The target was the bacterial UPF0237 protein DRQ18_00665.

Target sequence: MGLEPTKGKKVIVTVVGKDRPGIVAAMSGKIASFNVNILEISQTILSGYFTMTMVCDLSTGNTDFSTFKQELEREGERIGVRVYVQDEEIFRYTQRI

Starting binder sequence: SEEEARRRREELEKFLRMFRRMLRIMRRTNPEDAEEFQRIFNEIIEEFEKEEEEERRRRRRNQ

Backbone model:
């Protein structure tokens, strides 16, 4: 039984903006609405700015990368933060050491 | 306090690690996004440095 080579469909979501209540809830809620699992979360606040990265697994979700990226960026606009969405293949490529 | 200063330095170090990691990825995938992210980073660091200078002056006055 051969599986399609869709393993490692991981996406990196980066959120940056002025810190305010509800950023994590809004972004994680939107991600969950696509049935996408969050594998890692790292966040910090510096001088009133919130920065967060999330590693997401699209293999469990009901959306493609393009739609996921577009909708997360739109959610960021709604709540006043900047959102960047990157393909895991690129991320893995840059971690060669 | 010394504990507060140590915590702020730890926060800065974590922020720098996250920033460098993501900037490296962005530069390869979307240079325009990387430039924007760099500008946001510069603004954050500038604000942090401003706060550190103000804190140093406040401590001097309280001596």
């Amino acid at each position: 039984m051969g599986l399609e080579p869709t393993k490692g469909k991981k996406v990196i979501v980066t959120v940056v903006g002025k810190d305010r209540p509800g950023i994590v809830a809004a972004m994680s809620g939107k991600i969950a609405s696509f049935n996408v699992n969050i594998l890692e979360i790292s966040q910090t606040i510096l001088s009133g700015y919130f920065t967060m990265t999330m590693v997401c697994d699209l293999s469990t979700g009901n959306t493609d990368f393009s739609t996921f990226k577009q909708e997360l960026e739109r959610e960021g606009e709604r709540i006043g933060v900047r959102v960047y969405v990157q393909d895991e293949e690129i991320f893995r490529y840059t971690q060669r050491i | 306090s010394e504990e507060e200063a140590r915590r702020r330095r730890e926060e800065l170090e974590k922020f720098l690690r996250m920033f460098r990691r993501m900037l490296r990825i962005m530069r390869r995938t979307n240079p325009e996004d990387a430039e924007e992210f760099q500008r946001i980073f510069n603004e954050i660091i500038e604000e942090f440095e401003k706060e550190e200078e103000e804190e140093r002056r406040r401590r001097r006055r309280n001596q």

All structures and effects on binding described here were computed, not measured.

## Step 1: M18->I

One would expect the M18->I variant to bind more weakly than the starting design, which served as the template. In the binder's first helix, M18 lay against target Q43, T44, T51 and M52, whereas isoleucine made no lasting contact. The shorter, branched side chain apparently could not reach the sheet in this setting, and the template kept methionine.

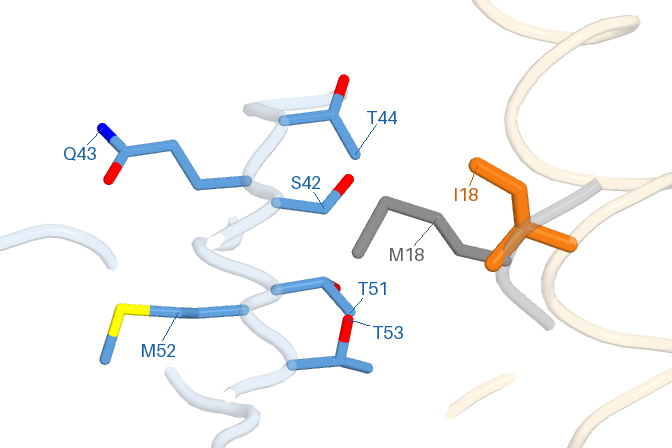
M18->I near target Q43, T44, T51 and M52, with the old side chain gray, the new one orange and target residues blue. These views use one predicted model apiece and draw its polar contacts as dashes; some don't hold up in repeat predictions, and the text doesn't count them.

## Step 2: R8->Y

With R8->Y in the first helix, binding would probably be compromised. The arginine only grazed target S47, and the tyrosine only grazed target L46. Binder M18 even gained contact with target T53, so the contacts did not explain the loss. The substitution was dropped.

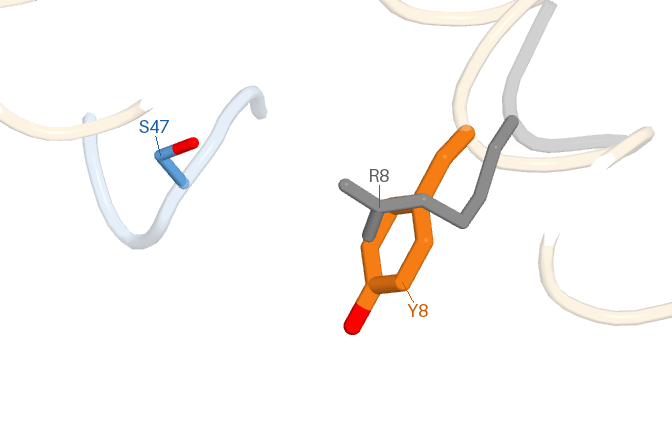
R8->Y near target S47.

## Step 3: K14->W and I25->Y

The pair K14->W and I25->Y tended to worsen predicted binding. Binder K14 had hydrogen-bonded to the backbone of target Q43 and rested on T44, while tryptophan merely brushed S42. At binder position 25, tyrosine kept target F91 and T94 but exchanged Q86 for I90. Binder F15 also lost target T44, and binder M22 lost target I12. The bulky rings may have unseated the first helix, though neither could be blamed individually. Neither was kept.

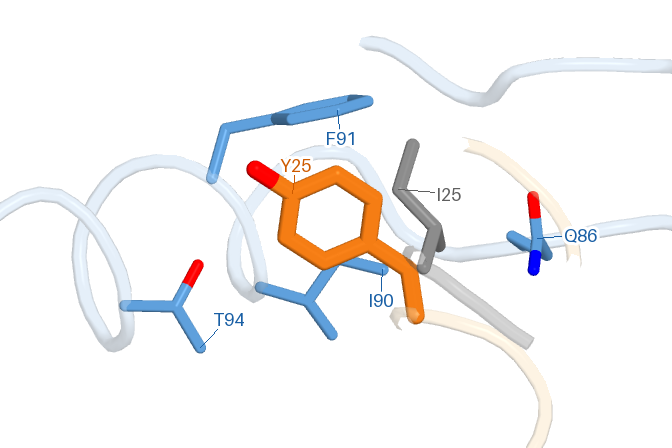
I25->Y among target Q86, I90, F91 and T94.

## Step 4: E43->Y and F48->L

The variant carrying E43->Y and F48->L was expected to bind far more weakly than the template. In the second helix, E43 had hydrogen-bonded to target Y49, while F48 covered target L46 and made a backbone hydrogen bond to S47. The variant could not be placed reliably on the target, leaving no new contacts to interpret. The template stood.

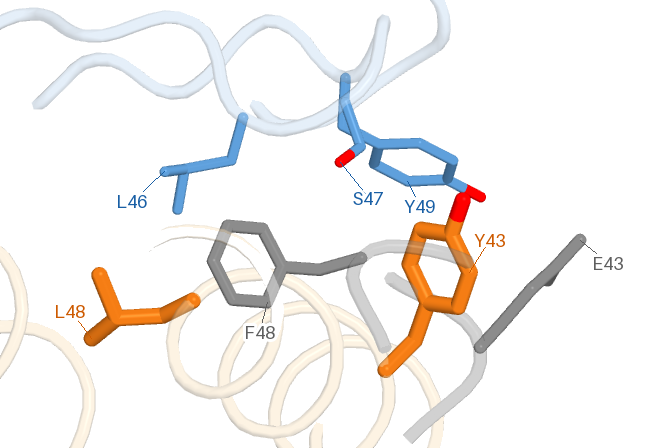
E43->Y and F48->L near target L46, S47 and Y49.

## Step 5: R8->H

If R8->H were made, binding would probably be about the same. Histidine gave up the arginine's faint contact with target S47 and found no other partner. That contact seemed dispensable, although the earlier tyrosine result suggested that the position would not accept just anything. R8 stayed.

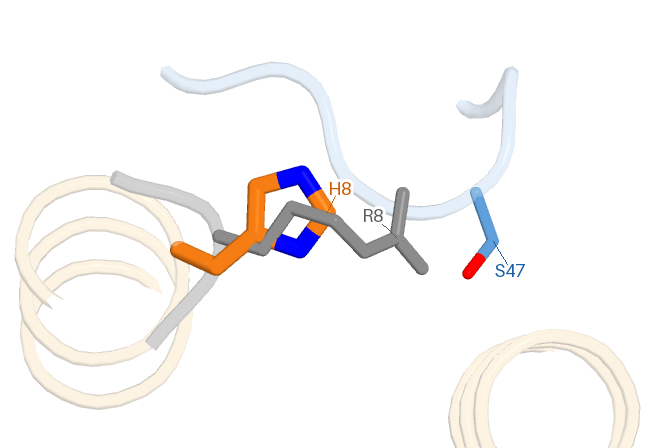
R8->H beside target S47.

## Step 6: E11->L and T29->N

Together, E11->L and T29->N left predicted binding essentially alone. Like the glutamate, binder L11 only skimmed target T44, I45 and L46, so its hydrophobic surface found little to bury against. Binder N29 lost the threonine's hydrogen bond to target Q86 and just reached I90, while binder M22 lost target I12. These losses were either cheap or offset, and the pair was not adopted.

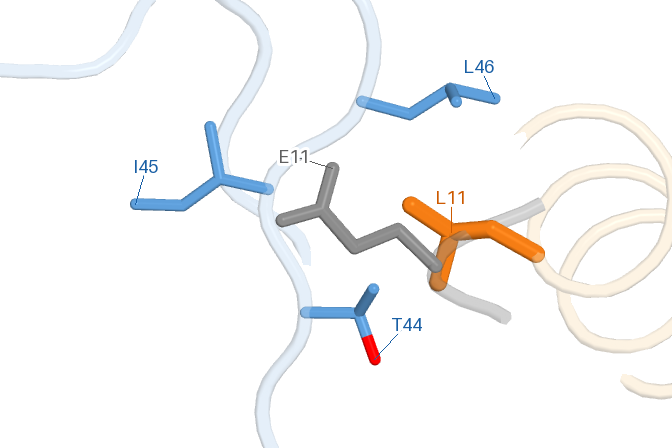
E11->L alongside target T44, I45 and L46.

## Step 7: E43->D

One would expect the E43->D variant to bind about as tightly as the template. Aspartate, a methylene shorter, lost both the hydrogen bond and the packing that binder E43 had with target Y49. That interaction was therefore probably worth little, as is common when water competes for polar groups. The template was unchanged.

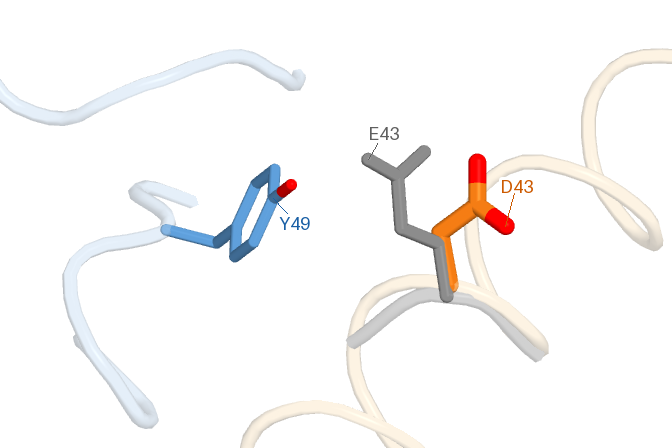
E43->D next to target Y49.

## Step 8: M22->Q

With M22->Q, binding would probably be improved. In the first helix, M22 had touched target I12, T53 and F91. Glutamine kept T53, gave up the other contacts and hydrogen-bonded to target T14, while binder E36 gained packing against target Y84. Threonines give this sheet hydroxyl groups as well as methyl groups, and an amide of roughly methionine's length plausibly suited that mixed surface better. This variant became the template.

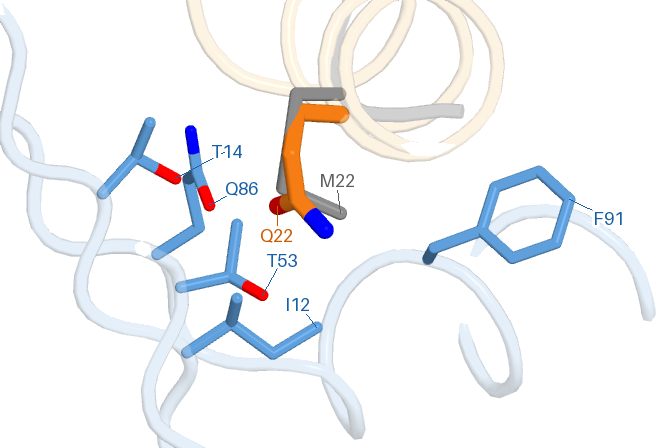
M22->Q among target I12, T14, T53, Q86 and F91.

## Step 9: E51->K

The charge reversal E51->K tended to worsen predicted binding. Binder E51 had rested against S47, in a target loop, and hydrogen-bonded to it. Lysine only brushed target S47 and G48. Its amine cannot accept a hydrogen bond as a carboxylate can, which may have loosened this end of the second helix. E51 was retained.

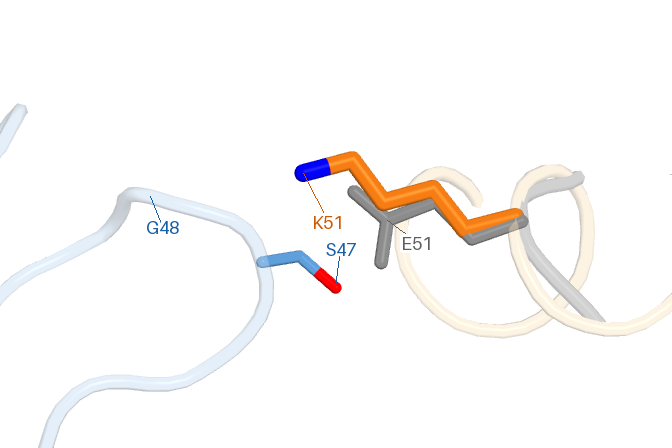
E51->K near target S47 and G48.

## Step 10: E36->Y and F48->H

The variant with E36->Y and F48->H was expected to bind far more weakly. Binder E36 had formed a salt bridge with target R82 and a hydrogen bond with Y84, while binder F48 lay over target L46. No trustworthy arrangement of the new complex emerged. Tyrosine lacks the acid's charge, and histidine is a more polar partner for leucine, so either could have contributed. Both were discarded.

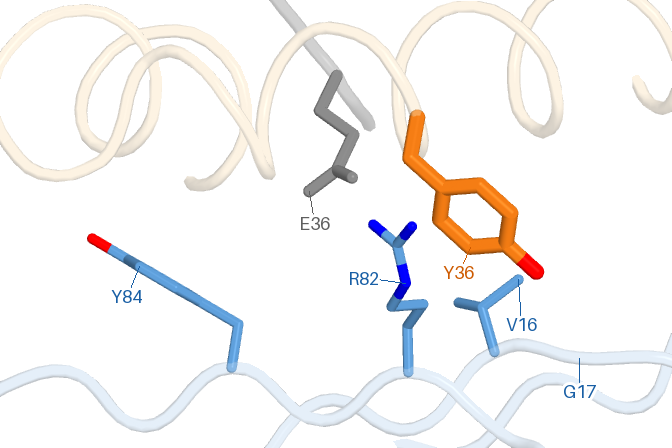
E36->Y near target V16, G17, R82 and Y84.

## Step 11: M18->I and F41->M

If M18->I and F41->M were made together, binding would probably be improved. Binder I18 held target Q43 and T44 but gave up the methionine's contacts with S42, T51 and M52. In the second helix, F41 had made no stable target contact, whereas the flexible M41 reached target V16. Binder I40 meanwhile lost target V16 and R82.

Isoleucine 18 alone had been unfavorable in the starting design, so its effect may have depended on M41 or the newly present Q22, or M41 may have outweighed its cost. The pair entered the template.

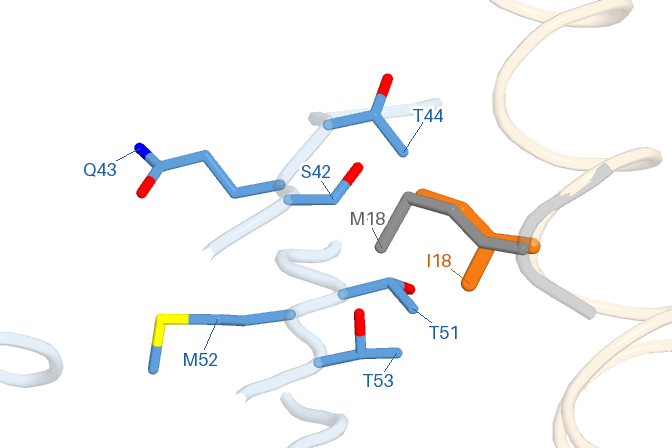
M18->I among target S42, Q43, T44, T51, M52 and T53.

## Step 12: E11->A and R28->A

The pair E11->A and R28->A tended to improve predicted binding. The contacts offered little explanation: binder A11 still skimmed target T44, I45 and L46, binder A28 still touched target F91, and binder I18 lost target T44. Alanine favors helices, and trimming long charged side chains beside nonpolar target residues may have eased the fit. Both were carried forward, with their separate contributions unknown.

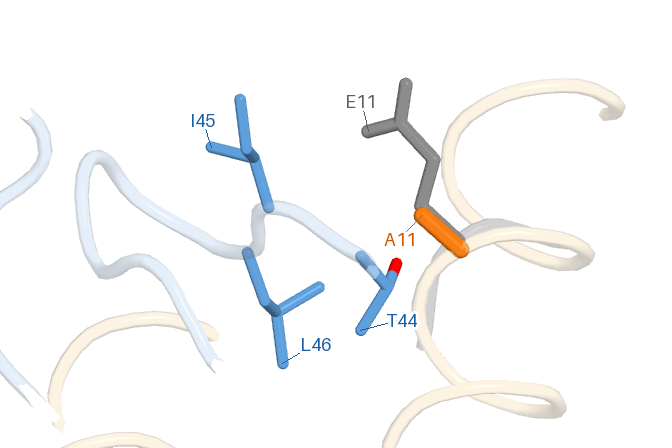
E11->A alongside target T44, I45 and L46.

## Step 13: E36->D and F48->M

One would expect the variant with E36->D and F48->M to bind about as tightly as the template. Binder D36 preserved the salt bridge to target R82 and the hydrogen bond to Y84, though it no longer packed against that ring. Binder M48 still covered target L46. Elsewhere, binder D33 gained a hydrogen bond to target Q86, and binder E47 lost target S47. Preserving the acid and a long nonpolar side chain apparently sufficed, but with no gain the template stood.

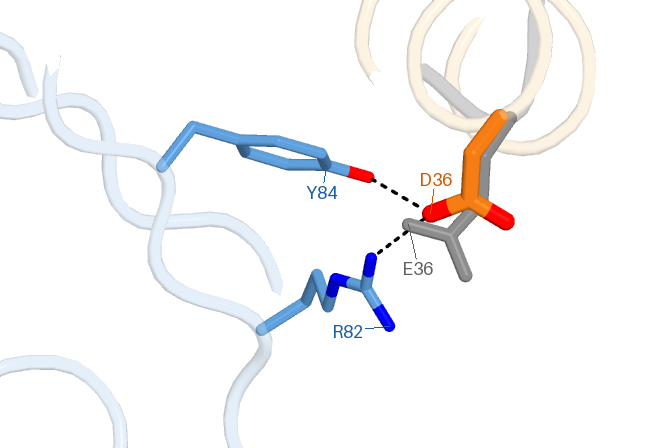
E36->D facing target R82 and Y84.

## Step 14: A11->M and I44->E

With A11->M and I44->E, binding would probably be severely compromised. Binder I44 had bridged target L46 and Y49, but glutamate kept only Y49, and binder M11 just grazed target I45. In the first helix, K14 lost its hydrogen bond to the backbone of target Q43, I18 lost target Q43, and Q22 lost its packing against target T14. A charge beside L46 was a plausible culprit, especially as leucine had been tolerated at binder position 11, but the substitutions were not separated. Neither was kept.

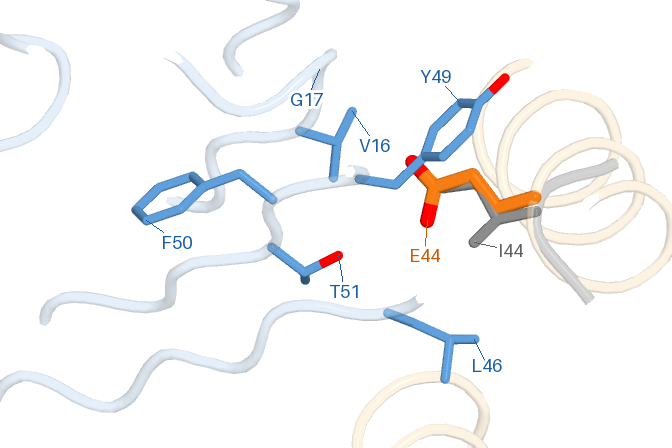
I44->E near target V16, L46, Y49 and T51.

## Step 15: L12->F and E53->A

Combining L12->F and E53->A left predicted binding about where it was. Binder F12 met target L46 just as leucine had, and binder position 53 had no persistent target contact with either side chain. The larger ring seemed to fit without adding anything useful, and the template stayed as it was.

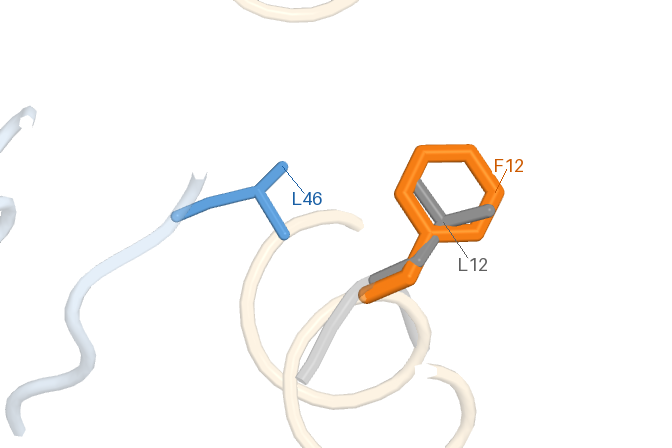
L12->F against target L46.

## Step 16: I25->L and M26->N

The variant with I25->L and M26->N was expected to bind far more weakly. Binder L25 kept target I12 and F91 but lost Q86. Binder N26 kept target Y84 and hydrogen-bonded to Q86, but lost the methionine's contact with T14. Binder Q22 lost target T53, and binder F37 lost target T14 and V16.

New hydrogen bonds, from binder Q22 to target Q86 and from the backbone of binder A11 to target T44, did not compensate, nor did binder I18 reaching target T53. Polar contacts seemed a poor trade for packing at the center of the sheet, and the pair was rejected.

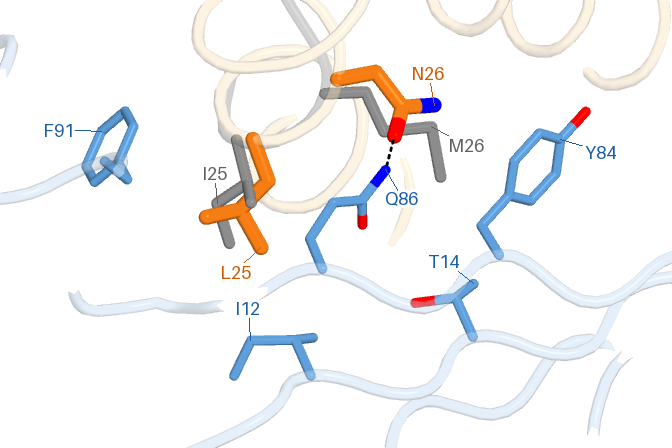
I25->L and M26->N among target I12, T14, Y84, Q86 and F91.

## What the predictions favored

The best design came from step 12 and carried E11->A, M18->I, M22->Q, R28->A and F41->M. It was predicted to bind far better than the starting design, with a confidently modelled interface.

Final binder sequence: SEEEARRRREALEKFLRIFRRQLRIMRATNPEDAEEFQRIMNEIIEEFEKEEEEERRRRRRNQ

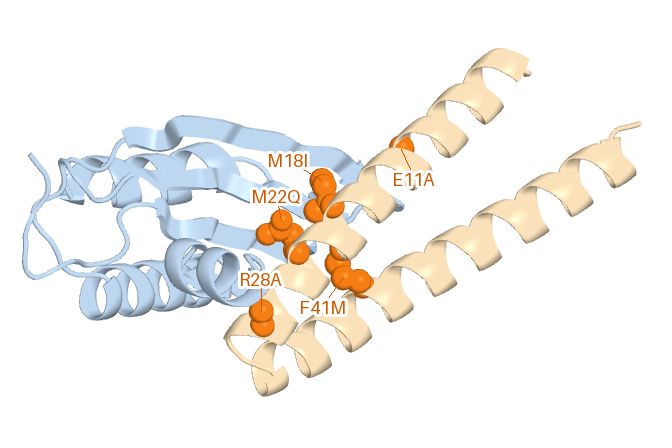
The final complex, with the target pale blue, the binder pale orange and side chains that differ from the start as orange spheres.

The predictions favored nonpolar cover over the target's sheet: binder L12, F15, I44 and F48 around target L46, binder M26, F37 and M41 across target T14, V16 and Y84, and binder I25 against target I12 and F91. Phenylalanine at binder position 12 and methionine at 48 were tolerated. Alanines at 11 and 28 helped as a pair, and I18 was favored only in the company of Q22 and M41.

Polar side chains suited sites with a specific partner. Binder Q22, bonded to target T14, was the clearest case. The best design also kept binder K14 on the backbone of target Q43, acids at binder positions 33 and 36 against target R82, and binder E51 on target S47.

The predictions argued against tyrosine at binder position 8 and lysine at 51. On the less certain evidence of paired substitutions, they also disfavored bulky rings at 14 and 25, loss of the acid at 36, leucine or histidine at 48, and polar replacements for M26 or I44.